# Designing a minibinder against a Yersinia DUF3757 domain-containing protein

Target sequence: MTTKLVALSLFLFSQYILADEKFSCPSKSEINHQQGVYTSNDGKWLGVSLGTENNGYINSFMHVIYIPYKNLDQKIGTLTSCKYSLEFGSVDMYFRDEDSLGDGGMYLSIEGEINWLKSPELLYGSEAYMCTATHTNQCILKRLTHDIVSAYKATF

Starting binder: MSRRERLEEAKEELSELVRTVTIEEFREIVKEFNGGELDLAVLALLELIVDAEDPEFREALKDAYAVVEEAMKHTDFADRFARRQ

A model of the two together, with the target as the first chain:
């Protein structure tokens, strides 16, 4: 009697483990700008447009680039920046939060995620993956905790 | 030293440089930056720009940011992140 309920619970639990650390570029609706400074609503993404004129509102998301860390078996890496087109020009938005600036670091995985294509050319001197999907919520990564990364490093 | 502590130190150093050197001198200094220093410099300048109250200083910070961001395009990205460990 209880065996079927336990099996169902284990099945449901395993379905959510890989999705609990979802990470993505901010949508354009989450980005505000003033005098060429672009900020996300949570304050964690910052960018400055380059130019002598008002570059305007964000027109569209362009892409995000993922680069695996060299010493982690190509399974863990980071983002460069999130790139958006503007009315005039473009802006790169850069992430930082307390964890990325502290012991938690910035460790991301695209394993099992769709829409990531290996770049045919080296980008910034590195093998890289690019997501050019129309919307930022289609370029999904999993953010790993420092404890998980430390355990992973210990096996290699 | 934590990355937060290094970032705050970079903000102090970059603020002083931007106030005291010309943009041409700053460009020459940035040529000596390694990948990790460029990565910190980007974040440091972005935070300084957000917090700047003086419009003239903010524009000088934006000019410096443009120099650093351009320098990043020519730097091995893996080198930028390998040194965080």
């Amino acid at each position: 009697m209880t065996t079927k309920l336990v099996a169902l619970s284990l099945f449901l639990f395993s379905q959510y483990i890989l999705a609990d650390e979802k990470f993505s570029c901010p949508s354009k609706s989450e980005i505000n700008h003033q005098q060429g400074v672009y900020t996300s609503n949570d304050g964690k993404w910052l960018g400055v447009s380059l130019g002598t004129e008002n570059n305007g509102y964000i027109n569209s998301f362009m892409h995000v680039i993922y680069i695996p860390y060299k010493n982690l078996d190509q399974k863990i890496g980071t983002l460069t920046s999130c790139k958006y087109s503007l009315e005039f020009g473009s802006v790169d938005m850069y992430f930082r939060d307390e964890d990325s600036l502290g012991d938690g670091g910035m460790y991301l995985s695209i394993e099992g995620e769709i829409n990531w294509l290996k770049s045919p050319e080296l980008l910034y001197g590195s093998e890289a993956y690019m997501c050019t999907a129309t919307h930022t919520n289609q370029c999904i990564l999993k953010r790993l905790t420092h404890d998980i990364v430390s355990a992973y490093k210990a096996t290699f | 030293m934590s990355r937060r502590e290094r970032l705050e130190e970079a903000k102090e150093e970059l603020s002083e440089l931007v106030r005291t050197v010309t943009i041409e001198e700053f460009r020459e200094i940035v040529k000596e930056f390694n990948g990790g220093e460029l990565d910190l410099a980007v974040l440091a300048l972005l935070e300084l720009i957000v917090d700047a109250e003086d419009p003239e200083f903010r524009e000088a910070l934006k000019d410096a940011y443009a120099v650093v961001e351009e320098a990043m395009k020519h730097t091995d990205f893996a080198d930028r992140f390998a040194r965080r460990q």

The helical, 85-residue binder lies across target strands bearing Leu46, Val48, Tyr94 and Thr78. Its first helix reaches the target's Leu101, and its last meets the target's Tyr69 and Tyr124. Structures and binding effects all come from scoring modelled interfaces, not from measurement.

Every change is in the binder, and each mutant is compared with the parent, the best design so far.

## Mutant 1

The changes are arginine 58 to asparagine and alanine 78 to glutamate. Arg58 hydrogen-bonds to the target's Gln35, and Ala78's backbone to its Ser126. Computed binding holds about steady, so the parent stays. Asn58 has no lasting contact and Glu78 rests against target Lys70, suggesting both old bonds are replaceable.

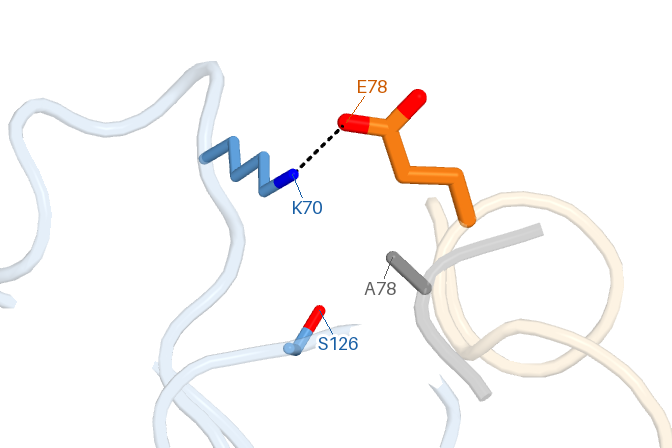
Alanine 78 to glutamate near target Lys70 and Ser126, with the old side chain gray, the new one orange and target residues blue. In every panel, a dashed line is a polar contact in that particular model; only those that persist from model to model count as bonds in the text.

## Mutant 2

Tyrosine 65, which lies against the target's Val48 and Leu50 from helix 4, goes to phenylalanine. Predicted affinity is lower. The ring keeps Val48 but trades Leu50 for target Tyr94, so the hydroxyl may help position it.

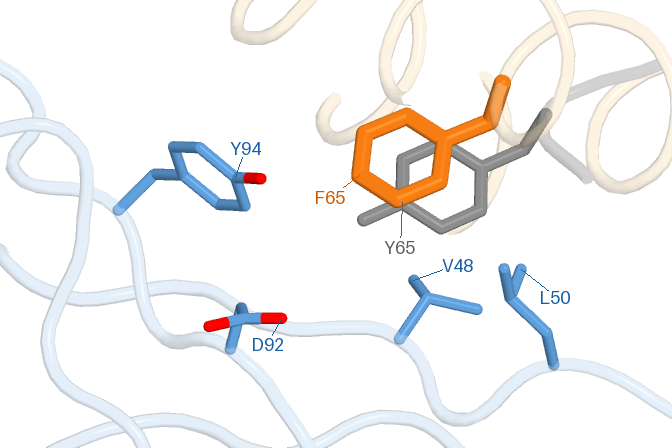
Tyrosine 65 to phenylalanine, with target Val48, Leu50, Asp92 and Tyr94.

## Mutant 3

Tyrosine 65 to phenylalanine now comes with glutamate 69 to lysine. Glu69 hydrogen-bonds to the target's Tyr94 but sits near its like-charged Asp92. This is a poorer predicted binder. Lys69 forms a salt bridge with Asp92, but the Tyr94 bond goes and Phe65 touches only Leu50. Matching the charges does not rescue the phenylalanine.

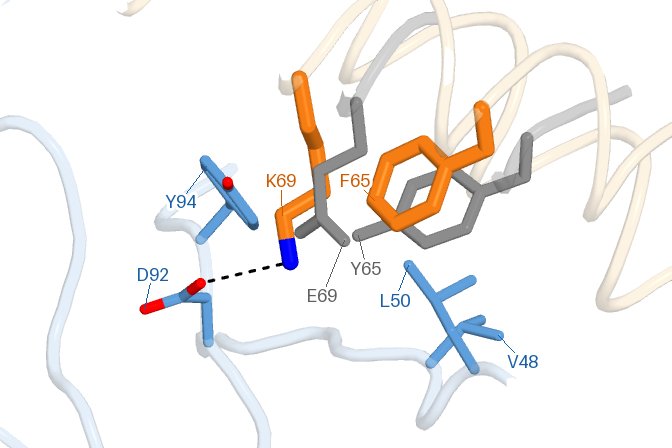
Tyrosine 65 to phenylalanine and glutamate 69 to lysine, with target Val48, Leu50, Asp92 and Tyr94.

## Mutant 4

In helix 1, arginine 4 goes to tyrosine and leucine 7 to serine. Both touch the target's Leu101, and Arg4 adds a backbone hydrogen bond to it and a salt bridge to target Glu98. Computed binding goes down sharply. Neither replacement holds a steady contact, which probably loosens this end of the binder.

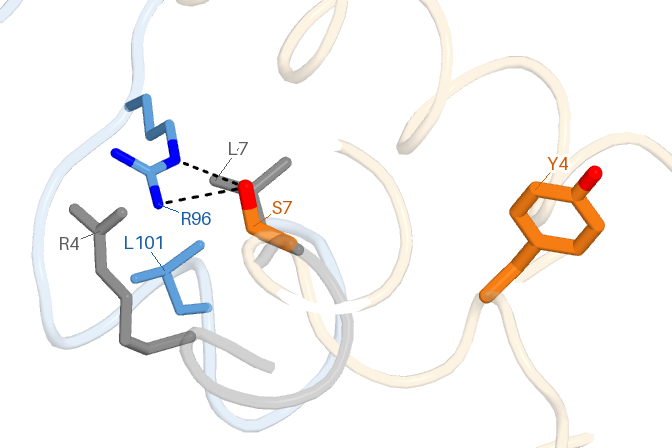
Arginine 4 to tyrosine and leucine 7 to serine near target Arg96 and Leu101, with the old binder laid onto the new pose.

## Mutant 5

Helix 3 takes valine 42 to tryptophan and leucine 46 to tyrosine. Both contact the target's Tyr94, and binder Leu46 also covers target residues 46 to 48. Predicted affinity hardly moves, and the parent stays. The pose shifts, with Trp42 reaching target Leu46 and Arg96, and Tyr46 hydrogen-bonding to target Thr39 and the Tyr38 backbone. Lost helix 1 contacts may cancel these gains.

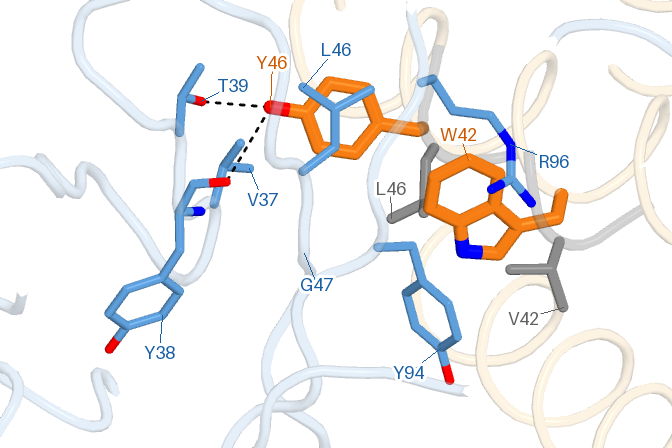
Valine 42 to tryptophan and leucine 46 to tyrosine, with target Val37, Tyr38, Thr39, Leu46, Gly47, Tyr94 and Arg96.

## Mutant 6

Arginine 4, partner of the target's Glu98 and Leu101, goes to tryptophan alone. The change is expected to hurt badly. Trp4 still touches Leu101 but makes neither polar bond. Mutant 5 loses those bonds without a net cost, so poor fit of a bulky ring may also matter.

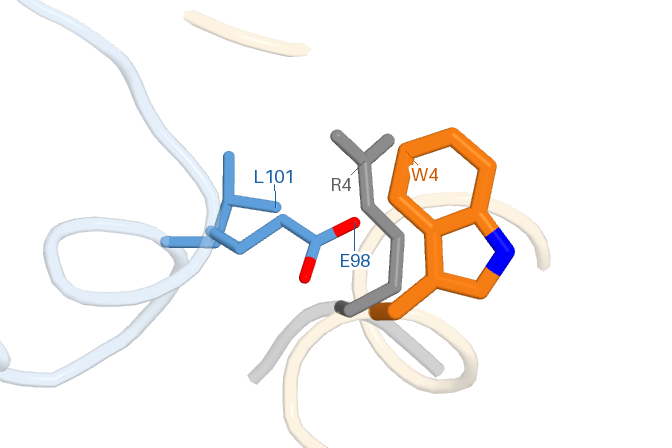
Arginine 4 to tryptophan, with target Glu98 and Leu101.

## Mutant 7

This mutant combines alanine 78 to serine with glutamine 85 to serine. Ala78 bonds to the target's Ser126, while the terminal Gln85 grazes its Lys153. Computed binding goes down. Ser78 makes a backbone bond to target Lys70 instead, Ser85 has no stable partner, and binder Leu43 leaves target Arg96. The contacts don't single out a cause.

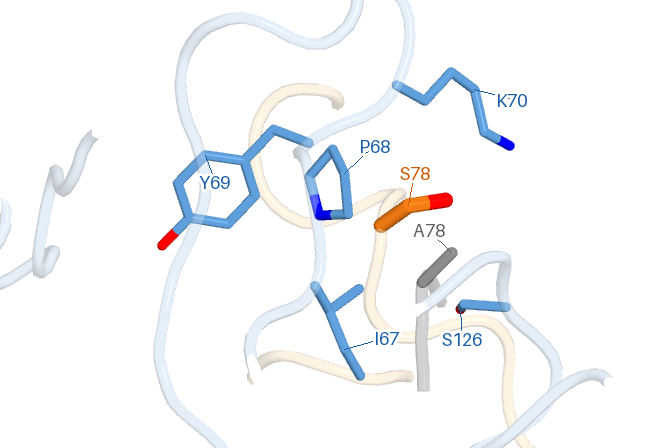
Alanine 78 to serine, with target Ile67, Pro68, Tyr69, Lys70 and Ser126.

## Mutant 8

In helix 4, arginine 58 goes to glutamine and lysine 62 to serine. Both hydrogen-bond to the target's Gln35, and Lys62 also lies along its Val48. Predicted affinity is much lower. The shorter side chains lose those contacts, and binder Tyr65 leaves Val48. Since mutant 1 tolerates losing Arg58, Lys62 is the likelier cause, though it is not tested alone.

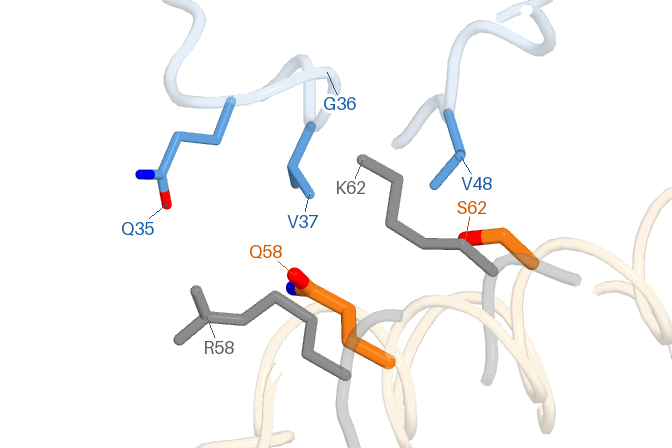
Arginine 58 to glutamine and lysine 62 to serine, with target Gln35, Gly36, Val37 and Val48.

## Mutant 9

Next come glutamate 47 to tyrosine and phenylalanine 81 to tyrosine. Glu47 forms a salt bridge with the target's Arg96, and Phe81 touches its Tyr69 and Thr78. The pair is expected to hurt. Tyr81 keeps the same neighbours, while Tyr47 hydrogen-bonds to Arg96 without offsetting its charge, a plausible reason for the loss.

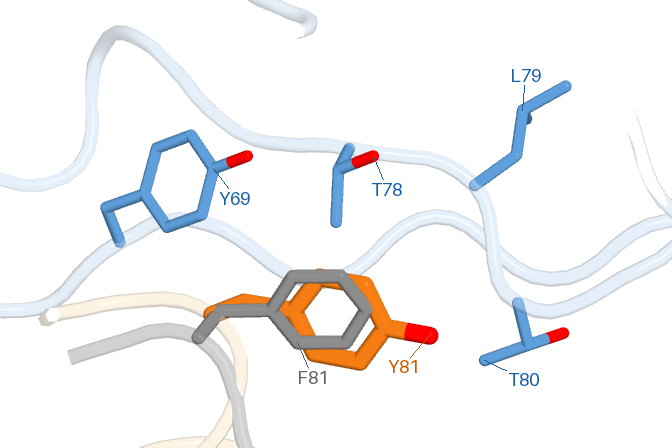
Phenylalanine 81 to tyrosine, with target Tyr69, Thr78, Leu79 and Thr80.

## Mutant 10

The changes are valine 50 to arginine and phenylalanine 77 to alanine. Val50 touches the target's Leu46. Phe77, in helix 5, contacts its Ile67, Thr78, Thr80 and Tyr124. Computed binding goes up, making this the new parent.

Arg50 adds contact with target Val37, although it sits near the like-charged Arg96. Ala77 keeps Ile67 and a backbone bond to Tyr124. A smaller residue may let helix 5 settle better, but neither change can be credited separately.

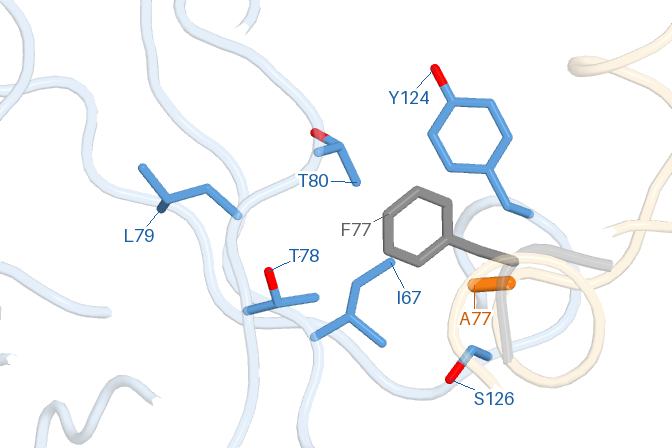
Phenylalanine 77 to alanine, with target Ile67, Thr78, Leu79, Thr80, Tyr124 and Ser126.

## Mutant 11

Threonine 75, a loop residue that only brushes the target's Tyr124, goes to arginine. The result is a poorer predicted binder. Arg75 gains nothing, and binder Ala77 loses target Ile67, perhaps because the loop now places helix 5 differently.

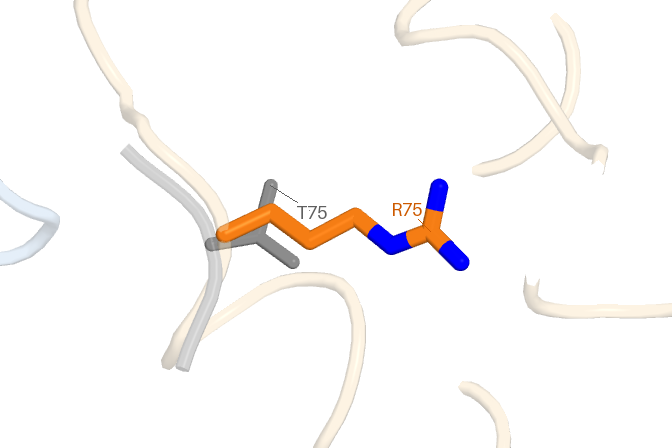
Threonine 75 to arginine, with no target residue close enough to draw.

## Mutant 12

Leucine 43, resting against the target's Arg96 from helix 3, goes to serine. Predicted affinity is lower. Serine scarcely reaches Arg96, and helix 1 loses its backbone bonds to target Leu101. Leucine probably supplies useful nonpolar cover for the arginine's long side chain.

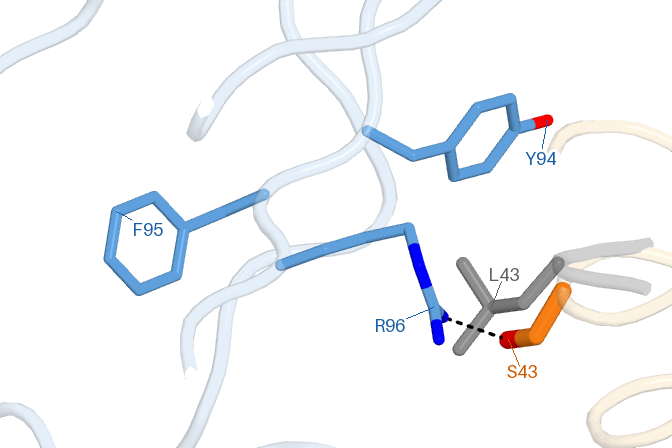
Leucine 43 to serine, with target Tyr94, Phe95 and Arg96.

## Mutant 13

Phenylalanine 81 goes to leucine. In this parent, its ring contacts the target's Ile67, Tyr69, Thr78 and Thr80. Computed binding is essentially unchanged, so phenylalanine stays. Leu81 keeps only Thr78, suggesting that a smaller hydrophobic residue suffices.

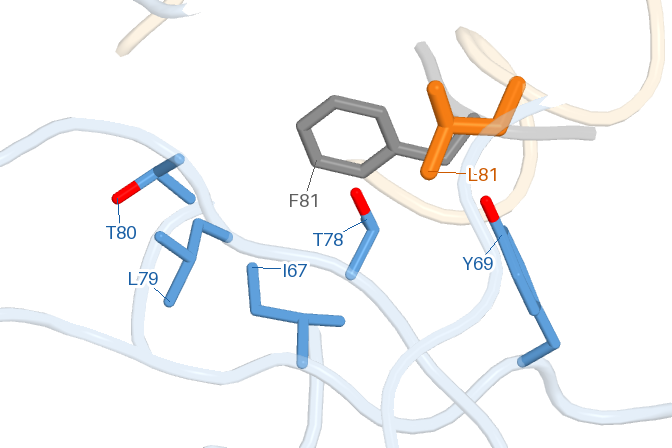
Phenylalanine 81 to leucine, with target Ile67, Tyr69, Thr78, Leu79 and Thr80.

## Mutant 14

Arginine 84, in helix 5 and without a steady target partner, goes to phenylalanine. This is a better predicted binder and becomes the parent. Phe84 nestles against the target's Tyr69, Gly105, Met106 and Tyr107. Burying the ring on this unused, largely nonpolar patch likely explains the gain. Binder Tyr65 and Glu69 also regain contacts, while Arg50 loses its nonpolar ones.

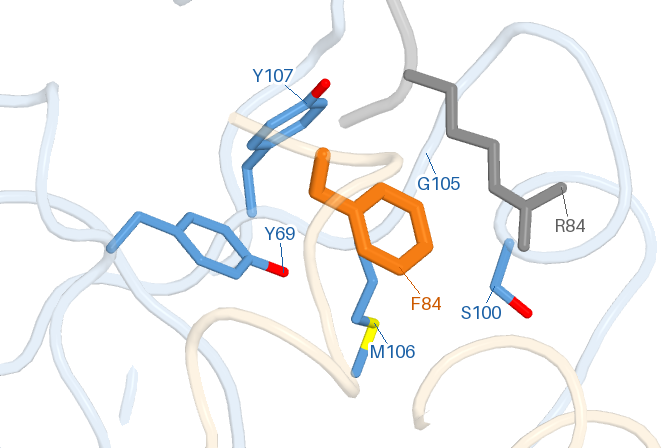
Arginine 84 to phenylalanine near target Tyr69, Ser100, Gly105, Met106 and Tyr107, with the old binder laid onto the new pose.

## Mutant 15

Methionine 72, which meets the target's Tyr94 from helix 4, goes to isoleucine. Computed binding goes down. Ile72 misses Tyr94 and only skims target Tyr124, while binder Lys73 loses its salt bridge to target Asp92. The shorter, branched side chain probably lacks methionine's reach.

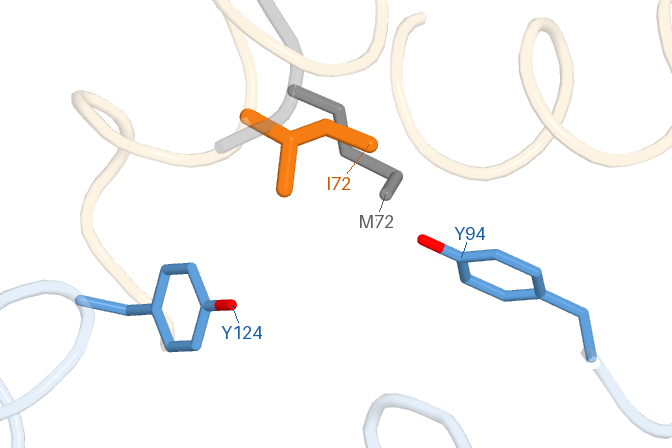
Methionine 72 to isoleucine, with target Tyr94 and Tyr124.

## Mutant 16

Arginine 80, hydrogen-bonded to the backbone of the target's Thr80, goes to leucine. Predicted affinity is about level, and arginine stays. Leu80 leans on target Tyr124 instead, apparently an even trade of polar for nonpolar contact.

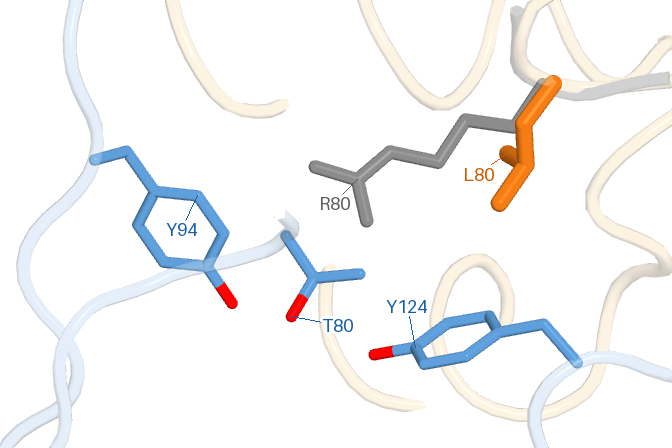
Arginine 80 to leucine, with target Thr80, Tyr94 and Tyr124.

## Mutant 17

Leucine 7, against the target's Leu101, goes to histidine. The change is expected to make little difference and is not kept. His7 still touches Leu101, which may be all this position needs to do.

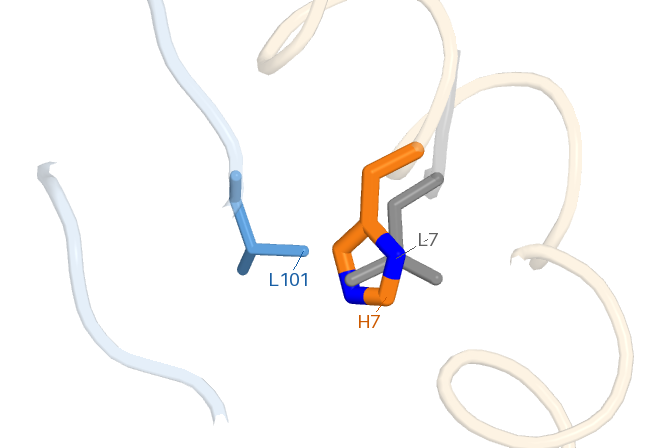
Leucine 7 to histidine, with target Leu101.

## What the target wants from a binder

The best design is mutant 14, carrying valine 50 to arginine, phenylalanine 77 to alanine and arginine 84 to phenylalanine. It has a confidently modelled interface and much higher predicted affinity than the start.

Final binder: MSRRERLEEAKEELSELVRTVTIEEFREIVKEFNGGELDLAVLALLELIRDAEDPEFREALKDAYAVVEEAMKHTDAADRFARFQ

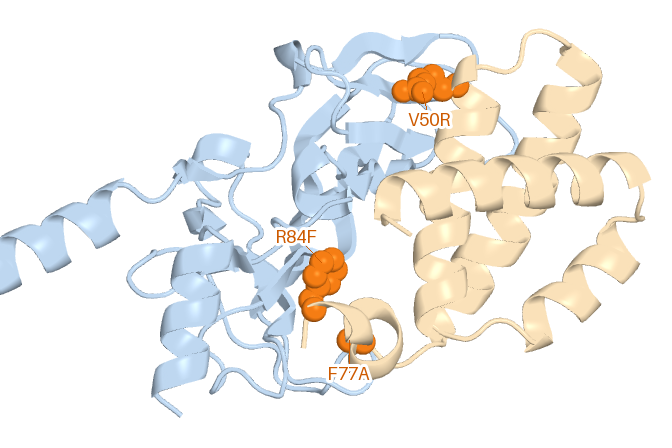
The final complex, with the target pale blue, the binder pale orange and side chains differing from the start as orange spheres.

The predictions favor an aromatic ring at binder position 84, against the target's Tyr69, Met106 and Tyr107, and alanine at 77 together with arginine at 50. In the centre, they favor binder Tyr65 over the target's Val48 and Leu50, flexible Met72 on its Tyr94, and nonpolar Leu43 beside its Arg96. Long Lys62 and acidic Glu47 also look worth keeping, though each is changed only in a pair. At the edge, they favor binder Arg4 by the target's Leu101.

Binder positions 7, 80 and 81 accept some variation. The predictions argue against aromatic rings at 4, phenylalanine at 65, arginine at 75, and shortening the side chains at 43 and 72.